# Pairing a minibinder with aldose 1-epimerase

We begin at a tryptophan in a loop of our target, aldose 1-epimerase from Clostridia. Against it rests a 67-residue minibinder, whose third strand pairs with the target's backbone while its other two strands cover a largely hydrophobic sheet.

Here is the target: MEFICVEETENSVTHLLESTDETKKAWPYEFQLYITHTLEGRDLTVAWKVVNKDQEIMYFTVGAHPAFNVPILPGTKREDYHLTFSGQKELTYHLLDTRYGTAIPDKVYTLVLENGSCQITEGMFDKDALIFDDGQISKAGIALPDGTPYVEISCEGFPNFGIWSAGDAPFVCLEPWMGRCDNTGYDKELSQKANINMLEPEDVFDKSYVISVR

Here is the starting binder: RRRFRIRAVVVSVRPYGDGDLVVRVVAVFEDDDGNLIVVTSFFEFGPSSSYPRDLRRLPRALLRRRR

Folding the sequences together gives this model.
Amino acid sequence: MEFICVEETENSVTHLLESTDETKKAWPYEFQLYITHTLEGRDLTVAWKVVNKDQEIMYFTVGAHPAFNVPILPGTKREDYHLTFSGQKELTYHLLDTRYGTAIPDKVYTLVLENGSCQITEGMFDKDALIFDDGQISKAGIALPDGTPYVEISCEGFPNFGIWSAGDAPFVCLEPWMGRCDNTGYDKELSQKANINMLEPEDVFDKSYVISVR
Amino acid sequence: RRRFRIRAVVVSVRPYGDGDLVVRVVAVFEDDDGNLIVVTSFFEFGPSSSYPRDLRRLPRALLRRRR
Repeated sequence: MEFICVEETENSVTHLLESTDETKKAWPYEFQLYITHTLEGRDLTVAWKVVNKDQEIMYFTVGAHPAFNVPILPGTKREDYHLTFSGQKELTYHLLDTRYGTAIPDKVYTLVLENGSCQITEGMFDKDALIFDDGQISKAGIALPDGTPYVEISCEGFPNFGIWSAGDAPFVCLEPWMGRCDNTGYDKELSQKANINMLEPEDVFDKSYVISVR
Repeated sequence: RRRFRIRAVVVSVRPYGDGDLVVRVVAVFEDDDGNLIVVTSFFEFGPSSSYPRDLRRLPRALLRRRR
């Protein structure tokens, strides 16, 4: 099963995966998946396109897991840096149930922000990823210890967002999602899942987000 | 000011559990100072969905400490 490059310009590349007999063993539908990476100035645009080539309705989620080196300045540590947002006073999140890879639905946590930002703390990821719902995050970034912007994601219209790192590893992930993992214990139809993407036969899903390096 | 360029695009497709298909696309970008941005996209098709474990497998270059 392979993506092939179907278009290349001076600043972009597009890859296509088409359904095959092999993909249909796992998921028996006809589809096309395009992903375009475009560099323009300081912006990286990631664009997803899903085409339903089948006679059945298709349901899916799609998301991103961009990881950024943090720290990036000599003599600093990851916890010297800041998470930045769109000026909210707080955000609410769920934690991951690492046994199943699902979101724990019955406990909601609060990330308190000052001027739309918070410092990364040592224990912030001790219980794995922070899972934000309800379209709370349309812009998120990382700032240097002095508050200077380093990277930023623009993800308008994304209902779900993840933030993750591990141990003392030198990265932070900022993860925009169009639909996310199940809640622990979810036992209803896929078609009833919150934020599931639905494509009728011959319909096309298009969505993109932008990473800016400051 | 930082600029970055495409360093590599690595694509993998893996079945994930019964009746699920997870498609992973990884593009790696590098700025002028050698810092990496690892861009992973996941498409998940099927009747059940969990946080894909392959999201946790990042390129070894991302894990290097800066001098």

Every structure and binding effect we discuss comes from computation, not measurement. Each candidate makes replacements in the working design, our best binder so far.

## Glu44 to Gln

When Glu44 to Gln is introduced, predicted binding improves. Both residues make the same backbone hydrogen bond from the third strand to target Thr61, so that contact doesn't explain why losing the charge helps. Nearby, binder Pro47 picks up target Leu190 and Lys193. We carry Gln44 forward.

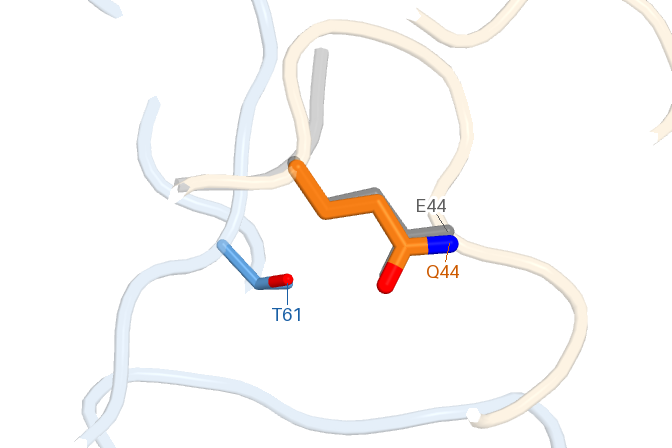
Glu44 to Gln beside target Thr61, with the old side chain gray, the new one orange and the target blue. These views use one predicted model apiece and draw its polar contacts as dashes; the description keeps to bonds found in a majority of the models.

## Leu55 to Pro

Taken alone, Leu55 to Pro is expected to bind far less tightly than the working design. This loop position had no steady partner and now touches target Trp164, but binder Pro47 loses its new contacts. Proline's constrained backbone may distort the loop. We keep leucine.

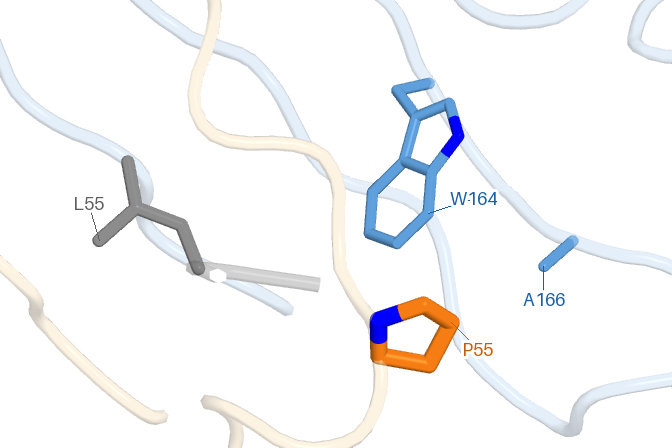
Leu55 to Pro near target Trp164 and Ala166, with the old binder overlaid on the new pose.

## Phe29 to Tyr, Phe43 to Val, Ser49 to Arg

For Phe29 to Tyr, Phe43 to Val and Ser49 to Arg, the model reports improved binding. On the second strand, Tyr29 trades packing against target His37 and Leu39 for a hydrogen bond to His37. On the third, the smaller Val43 keeps target Leu33 and Val62 but releases Ile35, Trp48 and Val50. In the loop, Arg49 retains the backbone bond to target Asp182. We can't credit any one replacement, and all three enter the working design.

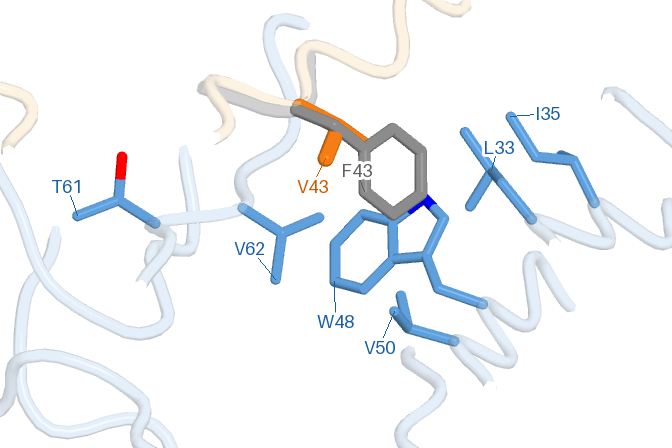
Phe43 to Val among target Leu33, Ile35, Trp48, Val50 and Val62.

## Pro15 to Arg, Phe42 to Asn, Tyr51 to Asn

The modeled complex suggests that Pro15 to Arg, Phe42 to Asn and Tyr51 to Asn greatly loosen binding. Strand positions 15 and 42 keep their partners. In the loop, Asn51 holds its backbone bond to target Gly101 but loses the ring's packing against Trp177, Arg180 and Cys181, which may contribute. We adopt none.

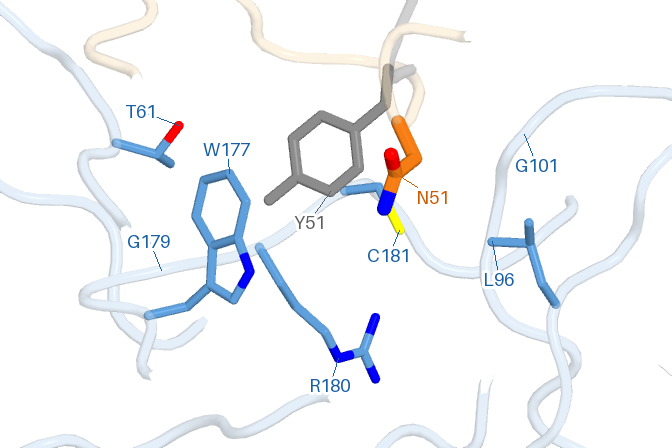
Tyr51 to Asn near target Gly101, Trp177, Arg180 and Cys181.

## Pro15 to Arg, Tyr29 to Phe, Tyr51 to Asn

If Pro15 to Arg, Tyr29 to Phe and Tyr51 to Asn go ahead, the working design remains by far the better predicted binder. Arg15 gains a salt bridge to target Glu22, but Phe29, lacking a hydroxyl, loses the bond to target His37, and Asn51 leaves target Trp177. The whole binder also shifts, obscuring the cause.

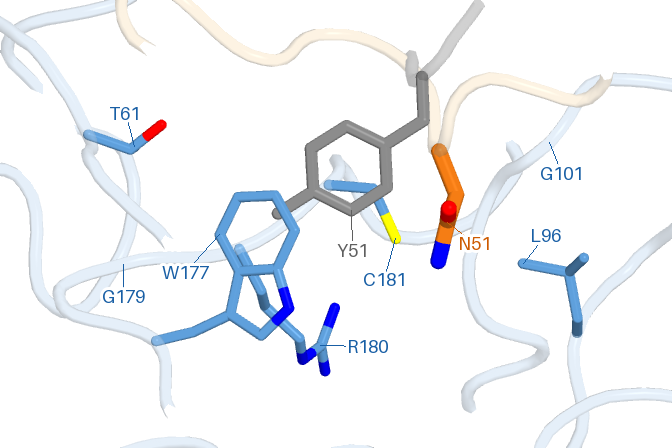
Tyr51 to Asn near target Leu96, Gly101, Trp177 and Cys181.

## Pro15 to Arg

The computed affinity of Pro15 to Arg alone comes out behind. This first-strand arginine still touches target Ala26 and pairs with Glu22, while binder Phe45 and Pro47 lose contacts. Perhaps the salt bridge cannot repay the loss of proline's rigidity. Proline stays.

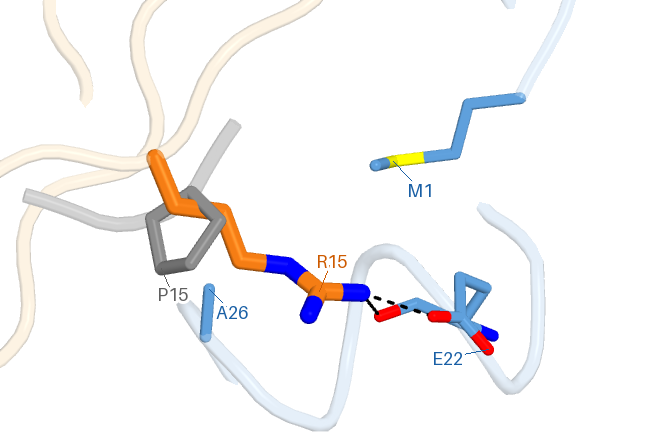
Pro15 to Arg beside target Met1, Glu22 and Ala26.

## Arg1 to Met

When Arg1 to Met is introduced, predicted binding holds steady. The binder's terminal arginine sits near target Arg42, a like charge, whereas methionine rests against target Gly41. Repulsion probably costs little at a mobile chain end. We retain Arg1.

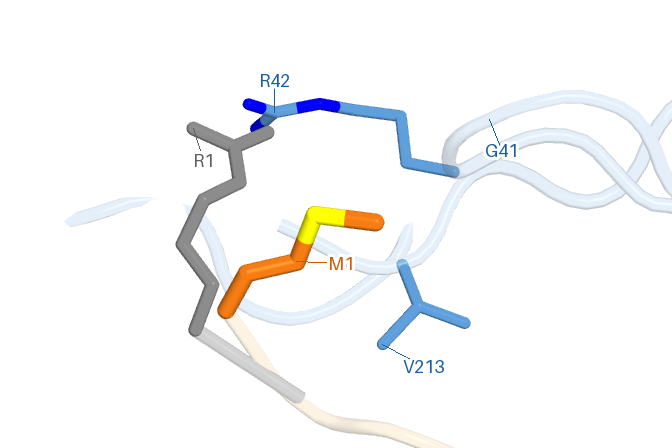
Arg1 to Met near target Gly41, Arg42 and Val213.

## Arg1 to Met, Ser48 to Arg, Tyr51 to Asn

The candidate with Arg1 to Met, Ser48 to Arg and Tyr51 to Asn is expected to bind less tightly. In the loop, Ser48 hydrogen-bonds to target Thr61 and Lys193, while arginine only grazes the surface. Asn51 again lacks the ring's packing. Either loss could matter, and we take none forward.

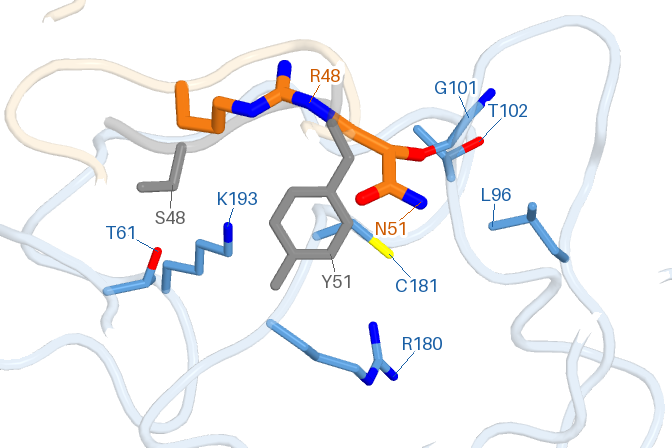
Tyr51 to Asn and Ser48 to Arg near target Thr61, Gly101, Cys181 and Lys193.

## Thr40 to Val, Gly46 to Pro, Ser48 to Arg

For Thr40 to Val, Gly46 to Pro and Ser48 to Arg, the model reports severely impaired binding. It cannot place this candidate reliably, so we have no new contacts to read. In the working design, which stands, Thr40 and Gly46 pair with the backbone of target His65 and Tyr59. Proline lacks an amide hydrogen and might break that pairing.

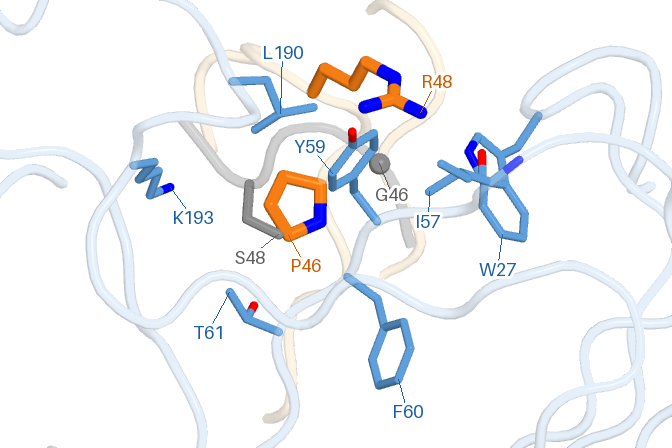
Ser48 to Arg and Gly46 to Pro, overlaid on the earlier pose near target Tyr59, Thr61 and Lys193.

## Arg1 to Tyr, Tyr29 to Arg, Leu36 to Met

The modeled complex suggests that Arg1 to Tyr, Tyr29 to Arg and Leu36 to Met loosen binding sharply. Tyr1 finds no lasting partner, Arg29 exchanges the bond to target His37 for likely repulsion from Arg42, and third-strand Met36 loses the backbone bonds to target Asn69. The pose moves too, and we pass on all three.

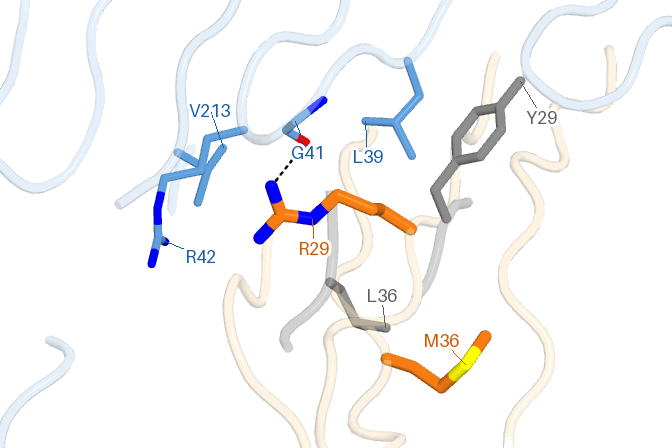
Tyr29 to Arg and Leu36 to Met with target Leu39 and Arg42, the old binder overlaid on the new pose.

## Val11 to Ile, Val43 to Met, Leu55 to Gln

If Val11 to Ile, Val43 to Met and Leu55 to Gln go ahead, the working design stays the better predicted binder. The larger strand residues reach further, Ile11 to target His15 and Met43 to target Ile35 and Trp48, but the binder shifts. Leu55, which by now lies against target His65 and Trp177, loses both as glutamine. Crowding or lost hydrophobic packing could be responsible.

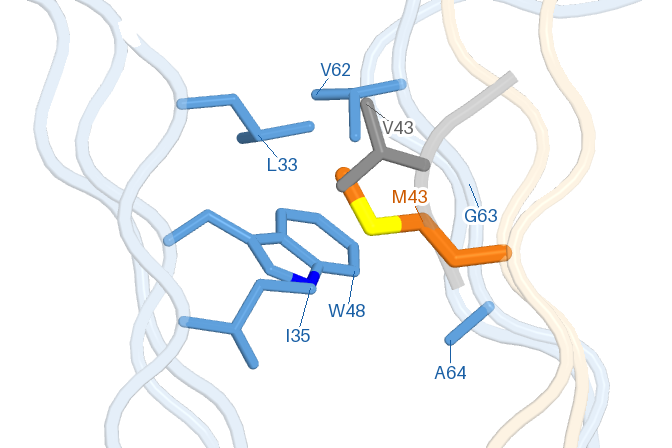
Val43 to Met among target Leu33, Ile35, Trp48 and Val62, with the old binder overlaid on the new pose.

## Val13 to Phe, Pro47 to Gly, Leu58 to Tyr

With Val13 to Phe, Pro47 to Gly and Leu58 to Tyr, computed affinity comes out far behind. In an altered pose, first-strand Phe13 loses target Leu17. In the loop, Gly47 only brushes target Leu190, and Tyr58 leaves target Ala67 and Phe171. The rings may be too bulky, or glycine too flexible. We keep none.

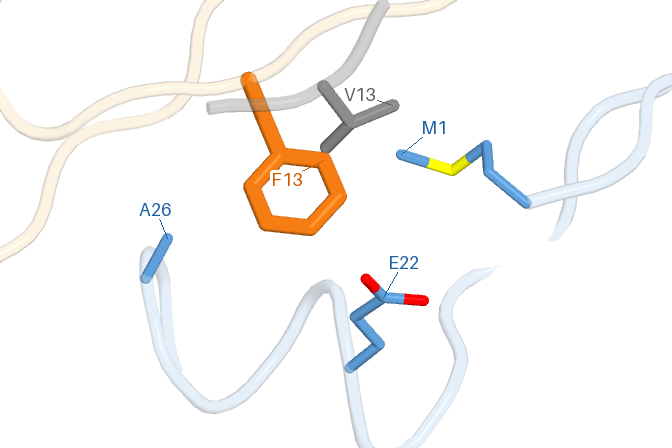
Val13 to Phe near target Met1, Glu22 and Ala26, with the old binder overlaid on the new pose.

## Val25 to Ala, Pro47 to Arg, Ser48 to Arg

When Val25 to Ala, Pro47 to Arg and Ser48 to Arg are introduced, predicted binding declines. Arg47 forms a salt bridge with target Asp182, and Arg48 moves from target Thr61 to Trp177 and Arg180. Second-strand Ala25, however, loses target Phe3 and scarcely reaches Ile35. Lost packing may outweigh the gains, and the working design stands.

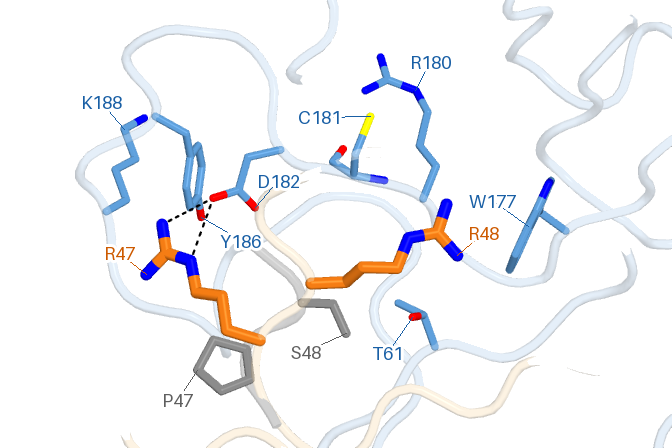
Ser48 to Arg and Pro47 to Arg near target Trp177, Arg180, Asp182 and Tyr186.

## Phe42 to Asn

Taken alone, Phe42 to Asn is expected to bind far less tightly. The packing against target Trp177 disappears, and the backbone bond slips from target Gly63 to His65 as the binder moves. The ring plausibly helps seat the strand, although Asn42 keeps those contacts in the earlier combination, which also fares badly. Phenylalanine stays.

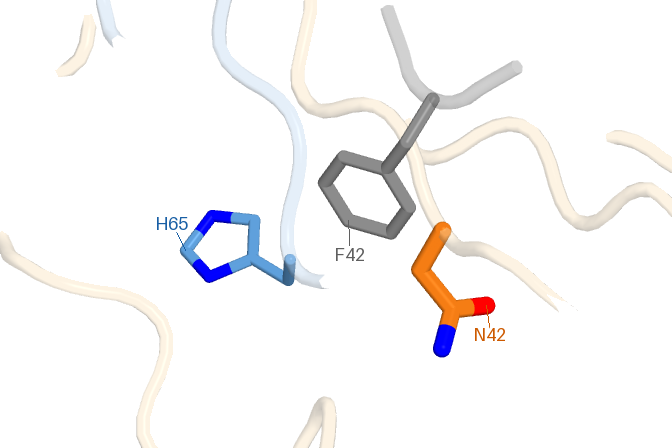
Phe42 to Asn beside target His65, with the old binder overlaid on the new pose.

## Pro15 to Met, Val38 to Met, Tyr51 to Phe

For Pro15 to Met, Val38 to Met and Tyr51 to Phe, the model reports impaired binding. Met15 adds target Met1 and Glu22, third-strand Met38 keeps its backbone bond to target Ala67, and Phe51 holds target Trp177 while leaving Arg180 and gaining Leu96. These contacts offer no clear explanation. We set this candidate aside.

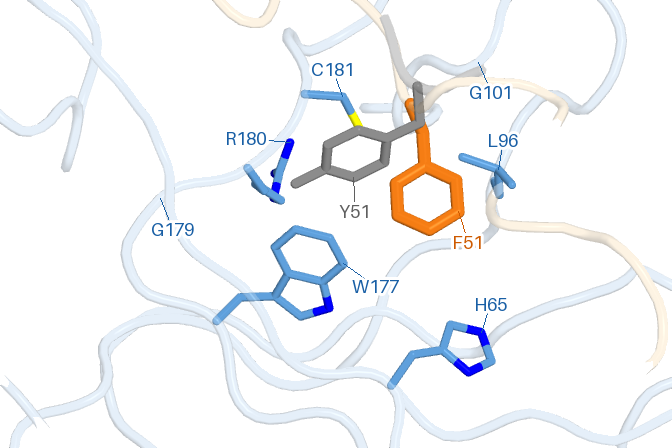
Tyr51 to Phe among target Leu96, Gly101, Trp177 and Cys181.

## What this target wants

Our best design carries Phe29 to Tyr, Phe43 to Val, Glu44 to Gln and Ser49 to Arg, and is predicted to bind far better than the start.

Here is its sequence: RRRFRIRAVVVSVRPYGDGDLVVRVVAVYEDDDGNLIVVTSFVQFGPSRSYPRDLRRLPRALLRRRR

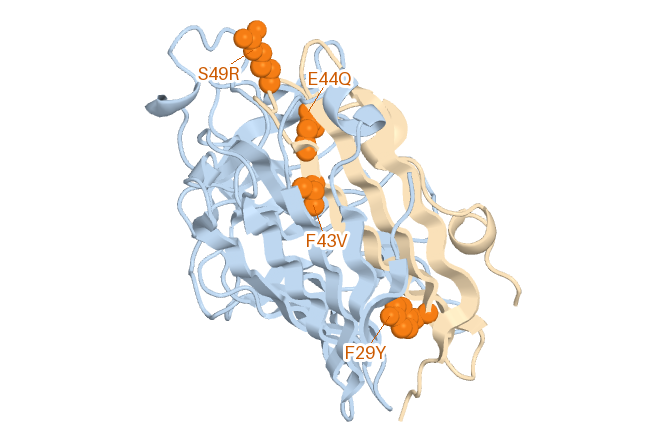
The final complex, with the target pale blue, the binder pale orange and side chains that differ from the start as orange spheres.

The predictions favor unbroken backbone pairing from binder Leu36 to Gly46, along target Asn69 to Tyr59. Within that stretch, they favor Phe42 against target Trp177 and neutral glutamine over glutamate at 44. Single replacements also support proline over arginine at binder position 15 and leucine over proline at 55.

The remaining advice rests on combined replacements and is less certain. The predictions lean toward valines at binder positions 13, 25 and 43 against the hydrophobic sheet, and a Tyr29 that hydrogen-bonds to target His37. In the binder's loop, they prefer rigid Pro47, small polar Ser48, aromatic Tyr51 and aliphatic Leu58, and accommodate Arg49 beside target Asp182.

They discourage shrinking the binder's rings around target Trp177, adding prolines at 46 or 55, and placing a positive charge at 29. New salt bridges and extra contacts are not enough, since several candidates gain them and still fall behind in predicted binding.